Mutations at the interface of a nanobody with Rhodoblastus CopC

A loop methionine lies among charged side chains at the site considered here on CopC, a periplasmic copper homeostasis protein from Rhodoblastus. All structures and outcomes are computed rather than measured, with each effect inferred by comparing predicted interfaces.

Target sequence: MQEKLRRRTLVSVLSFCAMVESASAHAHLQSANPAPDSIVATAPQEVWIAFSEAVEPSMSAIEIVGVQGPVAATGKAYVDQAAPAALIVKLAQPLPAGAYETRWRCVGKDSHAMRGSYHFEVRP

Starting nanobody, numbered sequentially along its chain: QVQLVESGGGLVQAGGSLRLSCAASGRTSSIVAMGWFRQAQGKEREFVATIFLGSGRTYYTNSVKGRFTISRDDATNTVYLQMNSLKPEDTAIYYCAALVDDDDDSYFGGDFRHYWGQGTQVTVSS

Structure prediction before any mutation:
């Protein structure tokens, strides 16, 4: 709730940077494709999540669950070295129409694990 | 089930160097990451550096990049923090931490758990 200070364009709301305290916040989901609560027309062949910081891929994971259970992936989730905050999993086949839940876990720079889930729908 | 013992702290003048050590014992085969956190008087504990043992990847908080190096002795369960170009702002109690994989879960591995050492004081004088 204190982030309000930042809104006043008071960069000096130092508390802010001196602050660095906020820099100790754990990794969290910033964006994803398919996006949380979205409806996509094109069957995705991969799912990615961009986190607020670099994540350790060997300890991070994405699982997609549809009405018939977990969706098969071609391998473990990974990051592109050029974008280490973006965790990617490739699907064994394009997702058919339907509702899905994305479940994720990430481990960030401070070795704390964070988890979450969101839904999306494929409706061609 | 994991015990961590830090050593190597002390008093040093600004610009100097120190090397911290953290020896892990107990069920060490379940450790998947080790790292260092620090807590200055009156402040919250903050992340300093992490090494992930499987991948070898290392991460640092911005204020120590280029000055601190975390490393591991492959023959032991010991990690080091080499601290160079020390500043008075680095004064803190430094804690070793180990992340343990409970391994009772499948793909999502449910339970990661941190174990902490007792801390070692680093004081940097001007």
């Amino acid at each position: 709730m204190q982030e309000k200070l930042r809104r006043r364009t008071l960069v000096s709301v130092l508390s802010f940077c001196a602050m660095v305290e906020s820099a100790s916040a754990h990794a969290h989901l910033q964006s994803a494709n398919p996006a949380p609560d979205s409806i996509v027309a094109t069957a995705p062949q991969e799912v990615w999540i961009a986190f607020s910081e670099a994540v350790e891929p060997s300890m991070s994971a994405i699982e997609i669950v549809g009405v018939q259970g977990p969706v098969a992936a071609t391998g473990k989730a990974y990051v592109d070295q050029a974008a280490p905050a973006a965790l990617i999993v490739k699907l064994a086949q394009p997702l058919p129409a339907g509702a899905y839940e994305t479940r994720w876990r990430c481990v960030g720079k401070d070795s704390h694990a964070m988890r979450g889930s969101y839904h999306f729908e494929v409706r061609p | 089930q994991v015990q961590l013992v830090e050593s190597g702290g002390g008093l040093v003048q600004a610009g100097g160097s120190l090397r911290l050590s953290c020896a892990a014992s107990g069920r060490t085969s379940s450790i998947v990451a080790m790292g260092w956190f620090r807590q200055a008087q009156g402040k919250e504990r903050e992340f300093v550096a992490t090494i992930f043992l499987g991948s070898g990847r290392t991460y640092y908080t911005n204020s120590v990049k280029g000055r601190f190096t975390i490393s591991r002795d492959d023959a032991t369960n010991t990690v080091y923090l080499q601290m160079n170009s020390l500043k008075p702002e680095d004064t803190a109690i430094y804690y070793c931490a180990a992340l343990v994989d409970d391994d009772d879960d499948s793909y999502f591995g449910g339970d990661f758990r941190h174990y902490w050492g007792q801390g070692t004081q680093v004081t940097v004088s001007s």

Initially, the binder's CDR2 meets target Glu56 and Lys109, while CDR3 reaches across Met59 to the strands bearing Ala61, Arg103 and Arg105. Each variant is made from, and compared with, the best design so far, called the template.

The CDR2 mutation R57K is predicted to bind far worse. Binder Arg57 forms a salt bridge with target Glu56 and rests against Pro57, whereas the lysine variant cannot be placed reliably on the target. Positive charge alone is apparently insufficient here, although the contacts do not explain so large a loss.

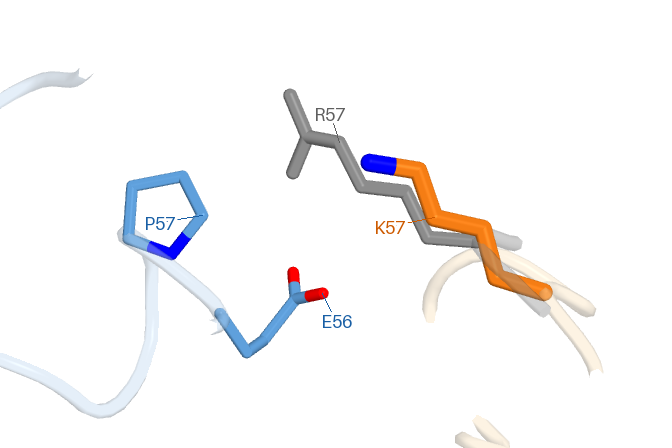
R57K is shown near target Glu56 and Pro57, with the old side chain gray, the new one orange and target residues blue. Each close-up shows one of several predicted models, with close polar atoms joined by dashes; the text counts only contacts that most of the models share.

Combining T50L with G110F also gives far worse predicted binding. In the template, binder Thr50 hydrogen-bonds to the backbone of target Lys109, and the Gly110 backbone bonds to target Arg115. The variant has no dependable pose. Leucine lacks the threonine hydroxyl, and phenylalanine may crowd a tight part of CDR3, but their effects cannot be separated.

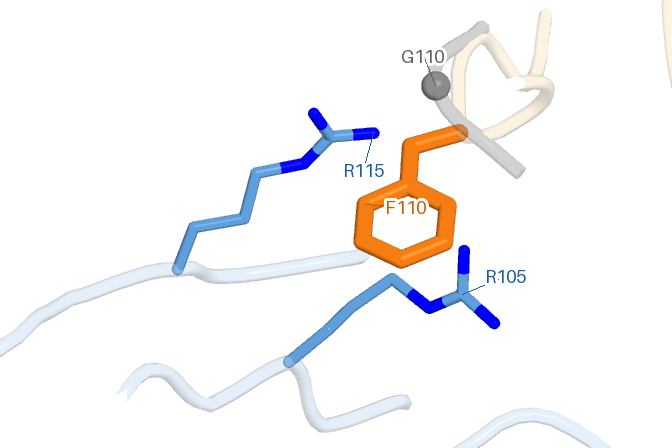
G110F is shown with target Arg105 and Arg115, the variant superimposed on the template's pose.

The variant R57N, Y107F, F112I is predicted to bind better and becomes the template. Binder Asn57 replaces the salt bridge to target Glu56 with a hydrogen bond and packing. Without its hydroxyl, the ring at binder position 107 shifts from target Glu63 to the nonpolar Ala61. Binder Ile112 only grazes target Met59, Arg105 and Ala113, which phenylalanine covered, and binder Phe108 loses its backbone bond to Arg105. No single mutation can be credited, but the salt bridge appears dispensable.

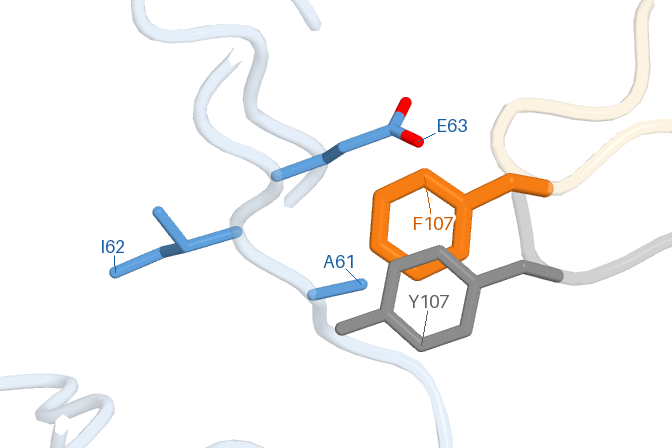
Y107F is shown beside target Ala61, Ile62 and Glu63.

G109T leaves predicted binding about the same and is not retained. Binder Gly109 has no persistent contact in this template. Threonine just brushes target Arg115, while binder Ile112 settles against target Ala113, suggesting room for a small side chain but little to gain from one.

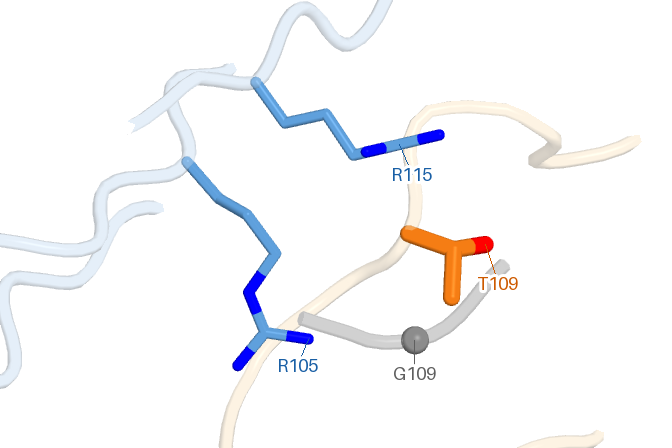
G109T is shown with target Arg105 and Arg115, the old binder superimposed on the new pose.

With S55N and F108R, the nanobody is predicted to bind worse. Binder position 55 hydrogen-bonds to target Glu56 with either side chain. Binder Phe108, however, lies against target Ala61, Glu63, Arg103, Trp104 and Arg105 and makes a backbone bond to Arg115, whereas Arg108 finds no lasting partner. A cation plausibly suits this arginine-flanked patch poorly. New packing by binder Asp101 on target Met59, and by binder Phe107 on Arg103 and Trp104, does not compensate.

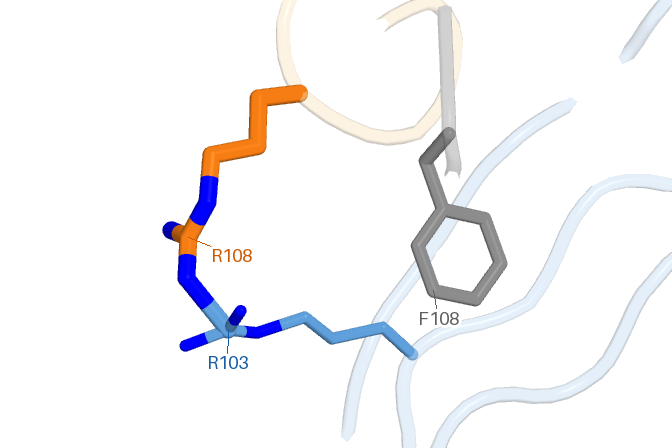
F108R is shown with target Arg103, the old binder superimposed on the new pose.

I112L alone is predicted to bind better and is carried forward. Where binder Ile112 only skims target Met59, Arg105 and Ala113, leucine packs against Met59. Because the two side chains are hydrophobic isomers, the gain probably reflects shape, with branching farther from the backbone bringing bulk closer to the methionine.

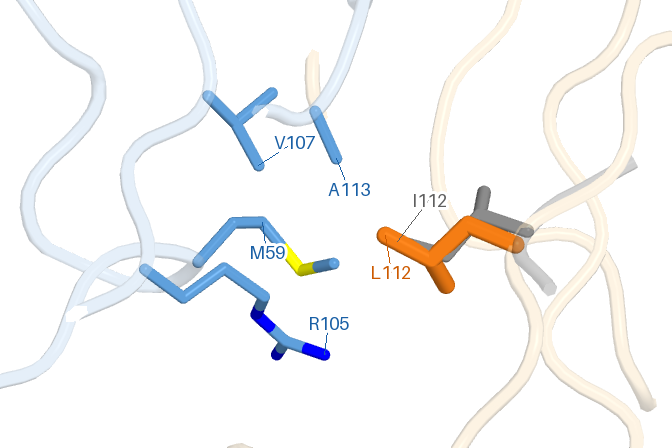
I112L is shown among target Met59, Arg105, Val107 and Ala113.

Predicted binding is far worse for T50K with F107W, and no reliable complex emerges. In the template, binder Thr50 bonds to the backbone of target Lys109, while binder Phe107 contacts target Ala61 and makes a backbone bond to Arg105. Lysine might be repelled by Lys109, and an indole might be too large. Both variants replacing Thr50 fare badly, though neither isolates that change.

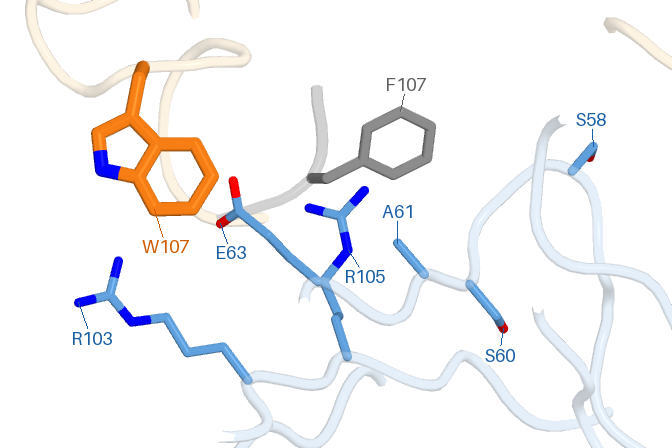
F107W is shown with target Ala61, Glu63, Arg103 and Arg105, the variant superimposed on the template's pose.

The reversion F107Y makes no appreciable difference to predicted binding, so phenylalanine stays. Tyrosine lies against target Arg105, replacing the packing on Ala61 and the backbone bond to Arg105. The two rings seem to offer comparable arrangements, which cautions against attributing the earlier gain to Y107F.

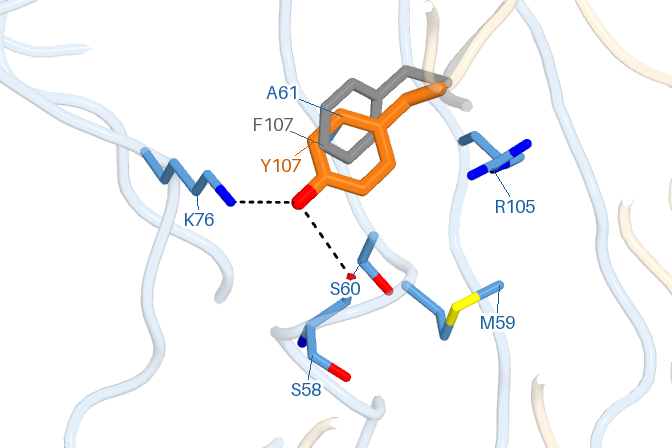
F107Y is shown near target Met59, Ala61, Lys76 and Arg105.

F108N is predicted to bind worse. The binder's phenyl ring spans target Ala61, Ile62, Glu63, Arg103 and Trp104, but asparagine makes only glancing contact with Glu63 and Arg103. Although binder Phe107 gains packing on Arg103, a short polar side chain at 108 probably leaves too much of this surface uncovered.

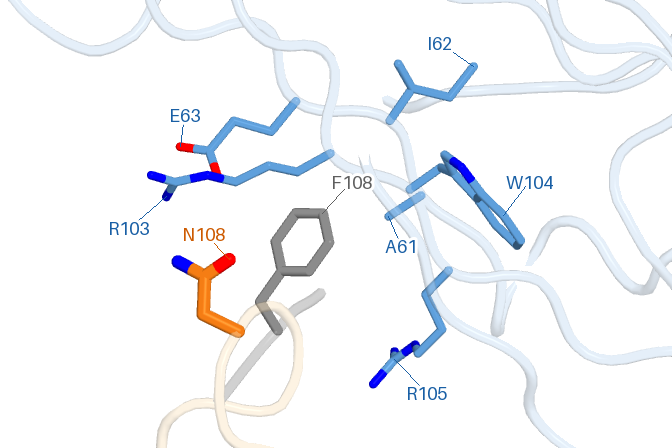
F108N is shown against target Ala61, Ile62, Glu63, Arg103, Trp104 and Arg105.

Together, S106D and F108I give better predicted binding, and both enter the template. Binder Ser106 scarcely reaches target Arg105, whereas aspartate forms a salt bridge with Arg103. Binder Ile108 keeps most of the ring's packing, exchanges target Ile62 for Arg105, and adds a backbone bond to Arg115. Either mutation could supply the gain, but an aromatic ring is apparently unnecessary at 108.

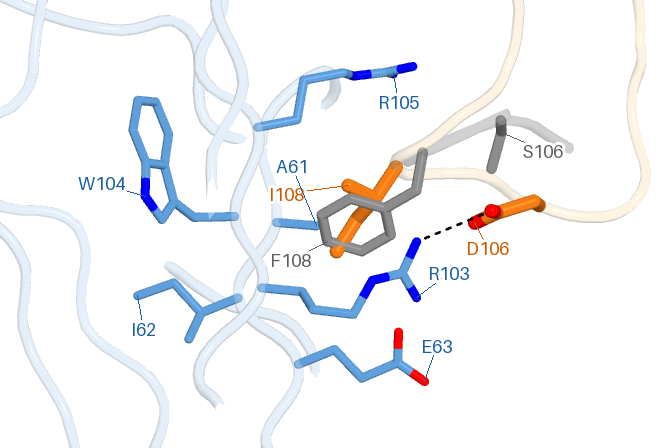
F108I and S106D are shown with target Ala61, Glu63, Arg103, Trp104 and Arg105.

A variant carrying Y59R, D106K and F107Q is predicted to bind worse. Binder Arg59 still meets target Lys109 but loses the tyrosine's hydrogen bond and packing with Glu56, and binder Asn57 also stops packing there. Binder Lys106 gives up the bridge to target Arg103 and hardly contacts Arg105. Binder Gln107 keeps the backbone bond to target Arg105 but lacks the ring's packing on Met59, Ala61 and Arg105. Lost packing and added positive charge near basic residues may both contribute.

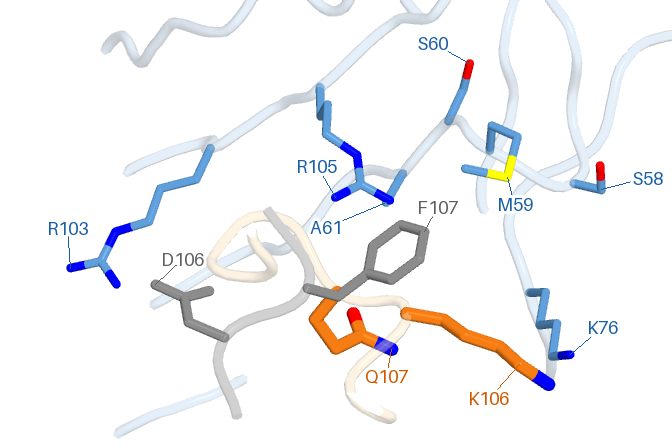
F107Q and D106K are shown near target Met59, Ala61, Arg103 and Arg105.

D106G, I108F and H114N together make predicted binding far worse. Glycine removes the salt bridge to target Arg103. Binder Phe108 covers the same residues as isoleucine but loses the backbone bond to target Arg115, and binder Asn114 still bonds to target Ser111 but no longer to its backbone. Binder Phe107 also stops packing against target Arg105. These losses presumably outweigh new contacts from binder Leu99 and Leu112 to target Ser111 and Ala113, respectively.

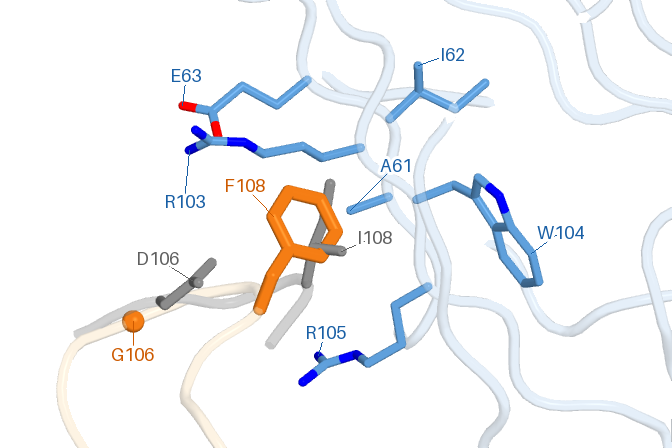
I108F and D106G are shown with target Ala61, Glu63, Arg103 and Arg105, the old binder superimposed on the new pose.

G110S is predicted to bind about as well as the template, which keeps its glycine. Either residue bonds to target Arg115 through its backbone, so a small side chain probably matters little here.

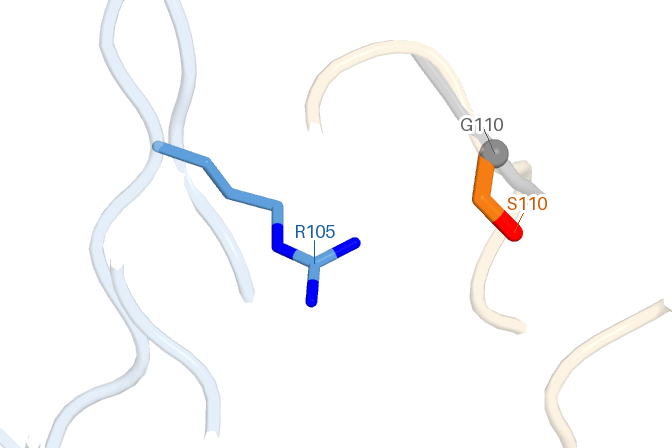
G110S is shown beside target Arg105.

In CDR1, V32F worsens predicted binding. Valine and phenylalanine both lie against target Met59, and binder Leu99 gains contact with target Ser111. The contacts do not explain the decline, though the larger ring may fit less comfortably.

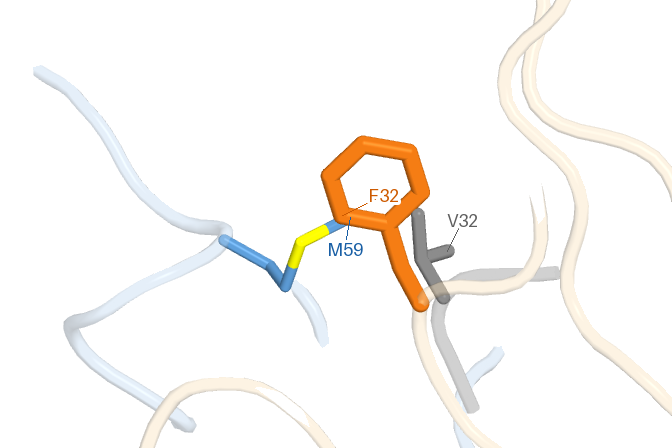
V32F is shown beside target Met59.

The combination S55L, Y59A, D106P is predicted to bind far worse, with no trustworthy pose. In the template, binder Ser55 and Tyr59 hydrogen-bond to target Glu56, the tyrosine also packs against Glu56 and Lys109, and binder Asp106 pairs with target Arg103. None of the new side chains can make those polar interactions, and proline may also distort CDR3, but the individual costs are unknown.

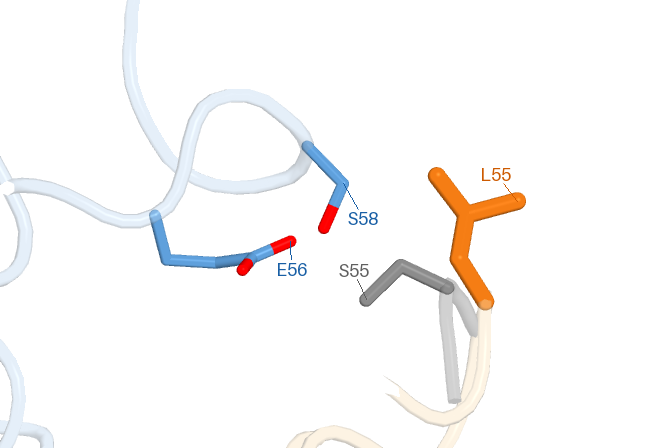
S55L is shown with target Glu56 and Ser58, the variant superimposed on the template's pose.

The best design overall carries R57N, S106D, Y107F, F108I and F112L. It has a confidently modelled interface and is predicted to bind far better than the starting nanobody.

Final sequence: QVQLVESGGGLVQAGGSLRLSCAASGRTSSIVAMGWFRQAQGKEREFVATIFLGSGNTYYTNSVKGRFTISRDDATNTVYLQMNSLKPEDTAIYYCAALVDDDDDDFIGGDLRHYWGQGTQVTVSS

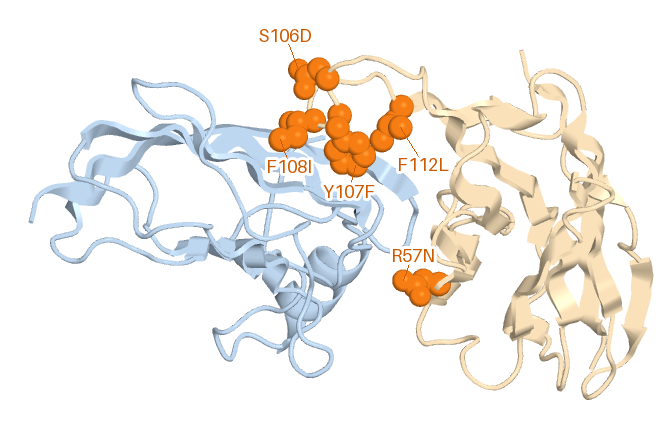
The final complex is shown with the target pale blue, the binder pale orange and side chains that differ from the start as orange spheres.

The predictions favor a CDR3 that pairs well-shaped hydrophobic side chains with complementary charge. This means leucine at 112 against target Met59, phenylalanine or tyrosine at 107, and a nonpolar residue at 108 over target Ala61, Arg103 and Trp104. The best combination seen places isoleucine there, with aspartate at 106 facing Arg103. Binder position 110 accepts glycine or serine for its backbone bond to target Arg115, and binder His114 bonds to target Ser111.

Elsewhere, the favored binder offers neutral hydrogen-bond donors, with Ser55, Asn57 and Tyr59 around target Glu56 and Thr50 at the backbone of target Lys109. Binder Val32 and Phe52 adjoin target Met59, and framework Phe37 and Phe47 cover target Asp110, although these phenylalanines remain untested. Single mutations argue against lysine at 57, phenylalanine at 32 and asparagine at 108. Combined mutations suggest, less certainly, avoiding replacement of Thr50, tryptophan at 107, bulk at 110, and positive charge at 59, 106 or 108.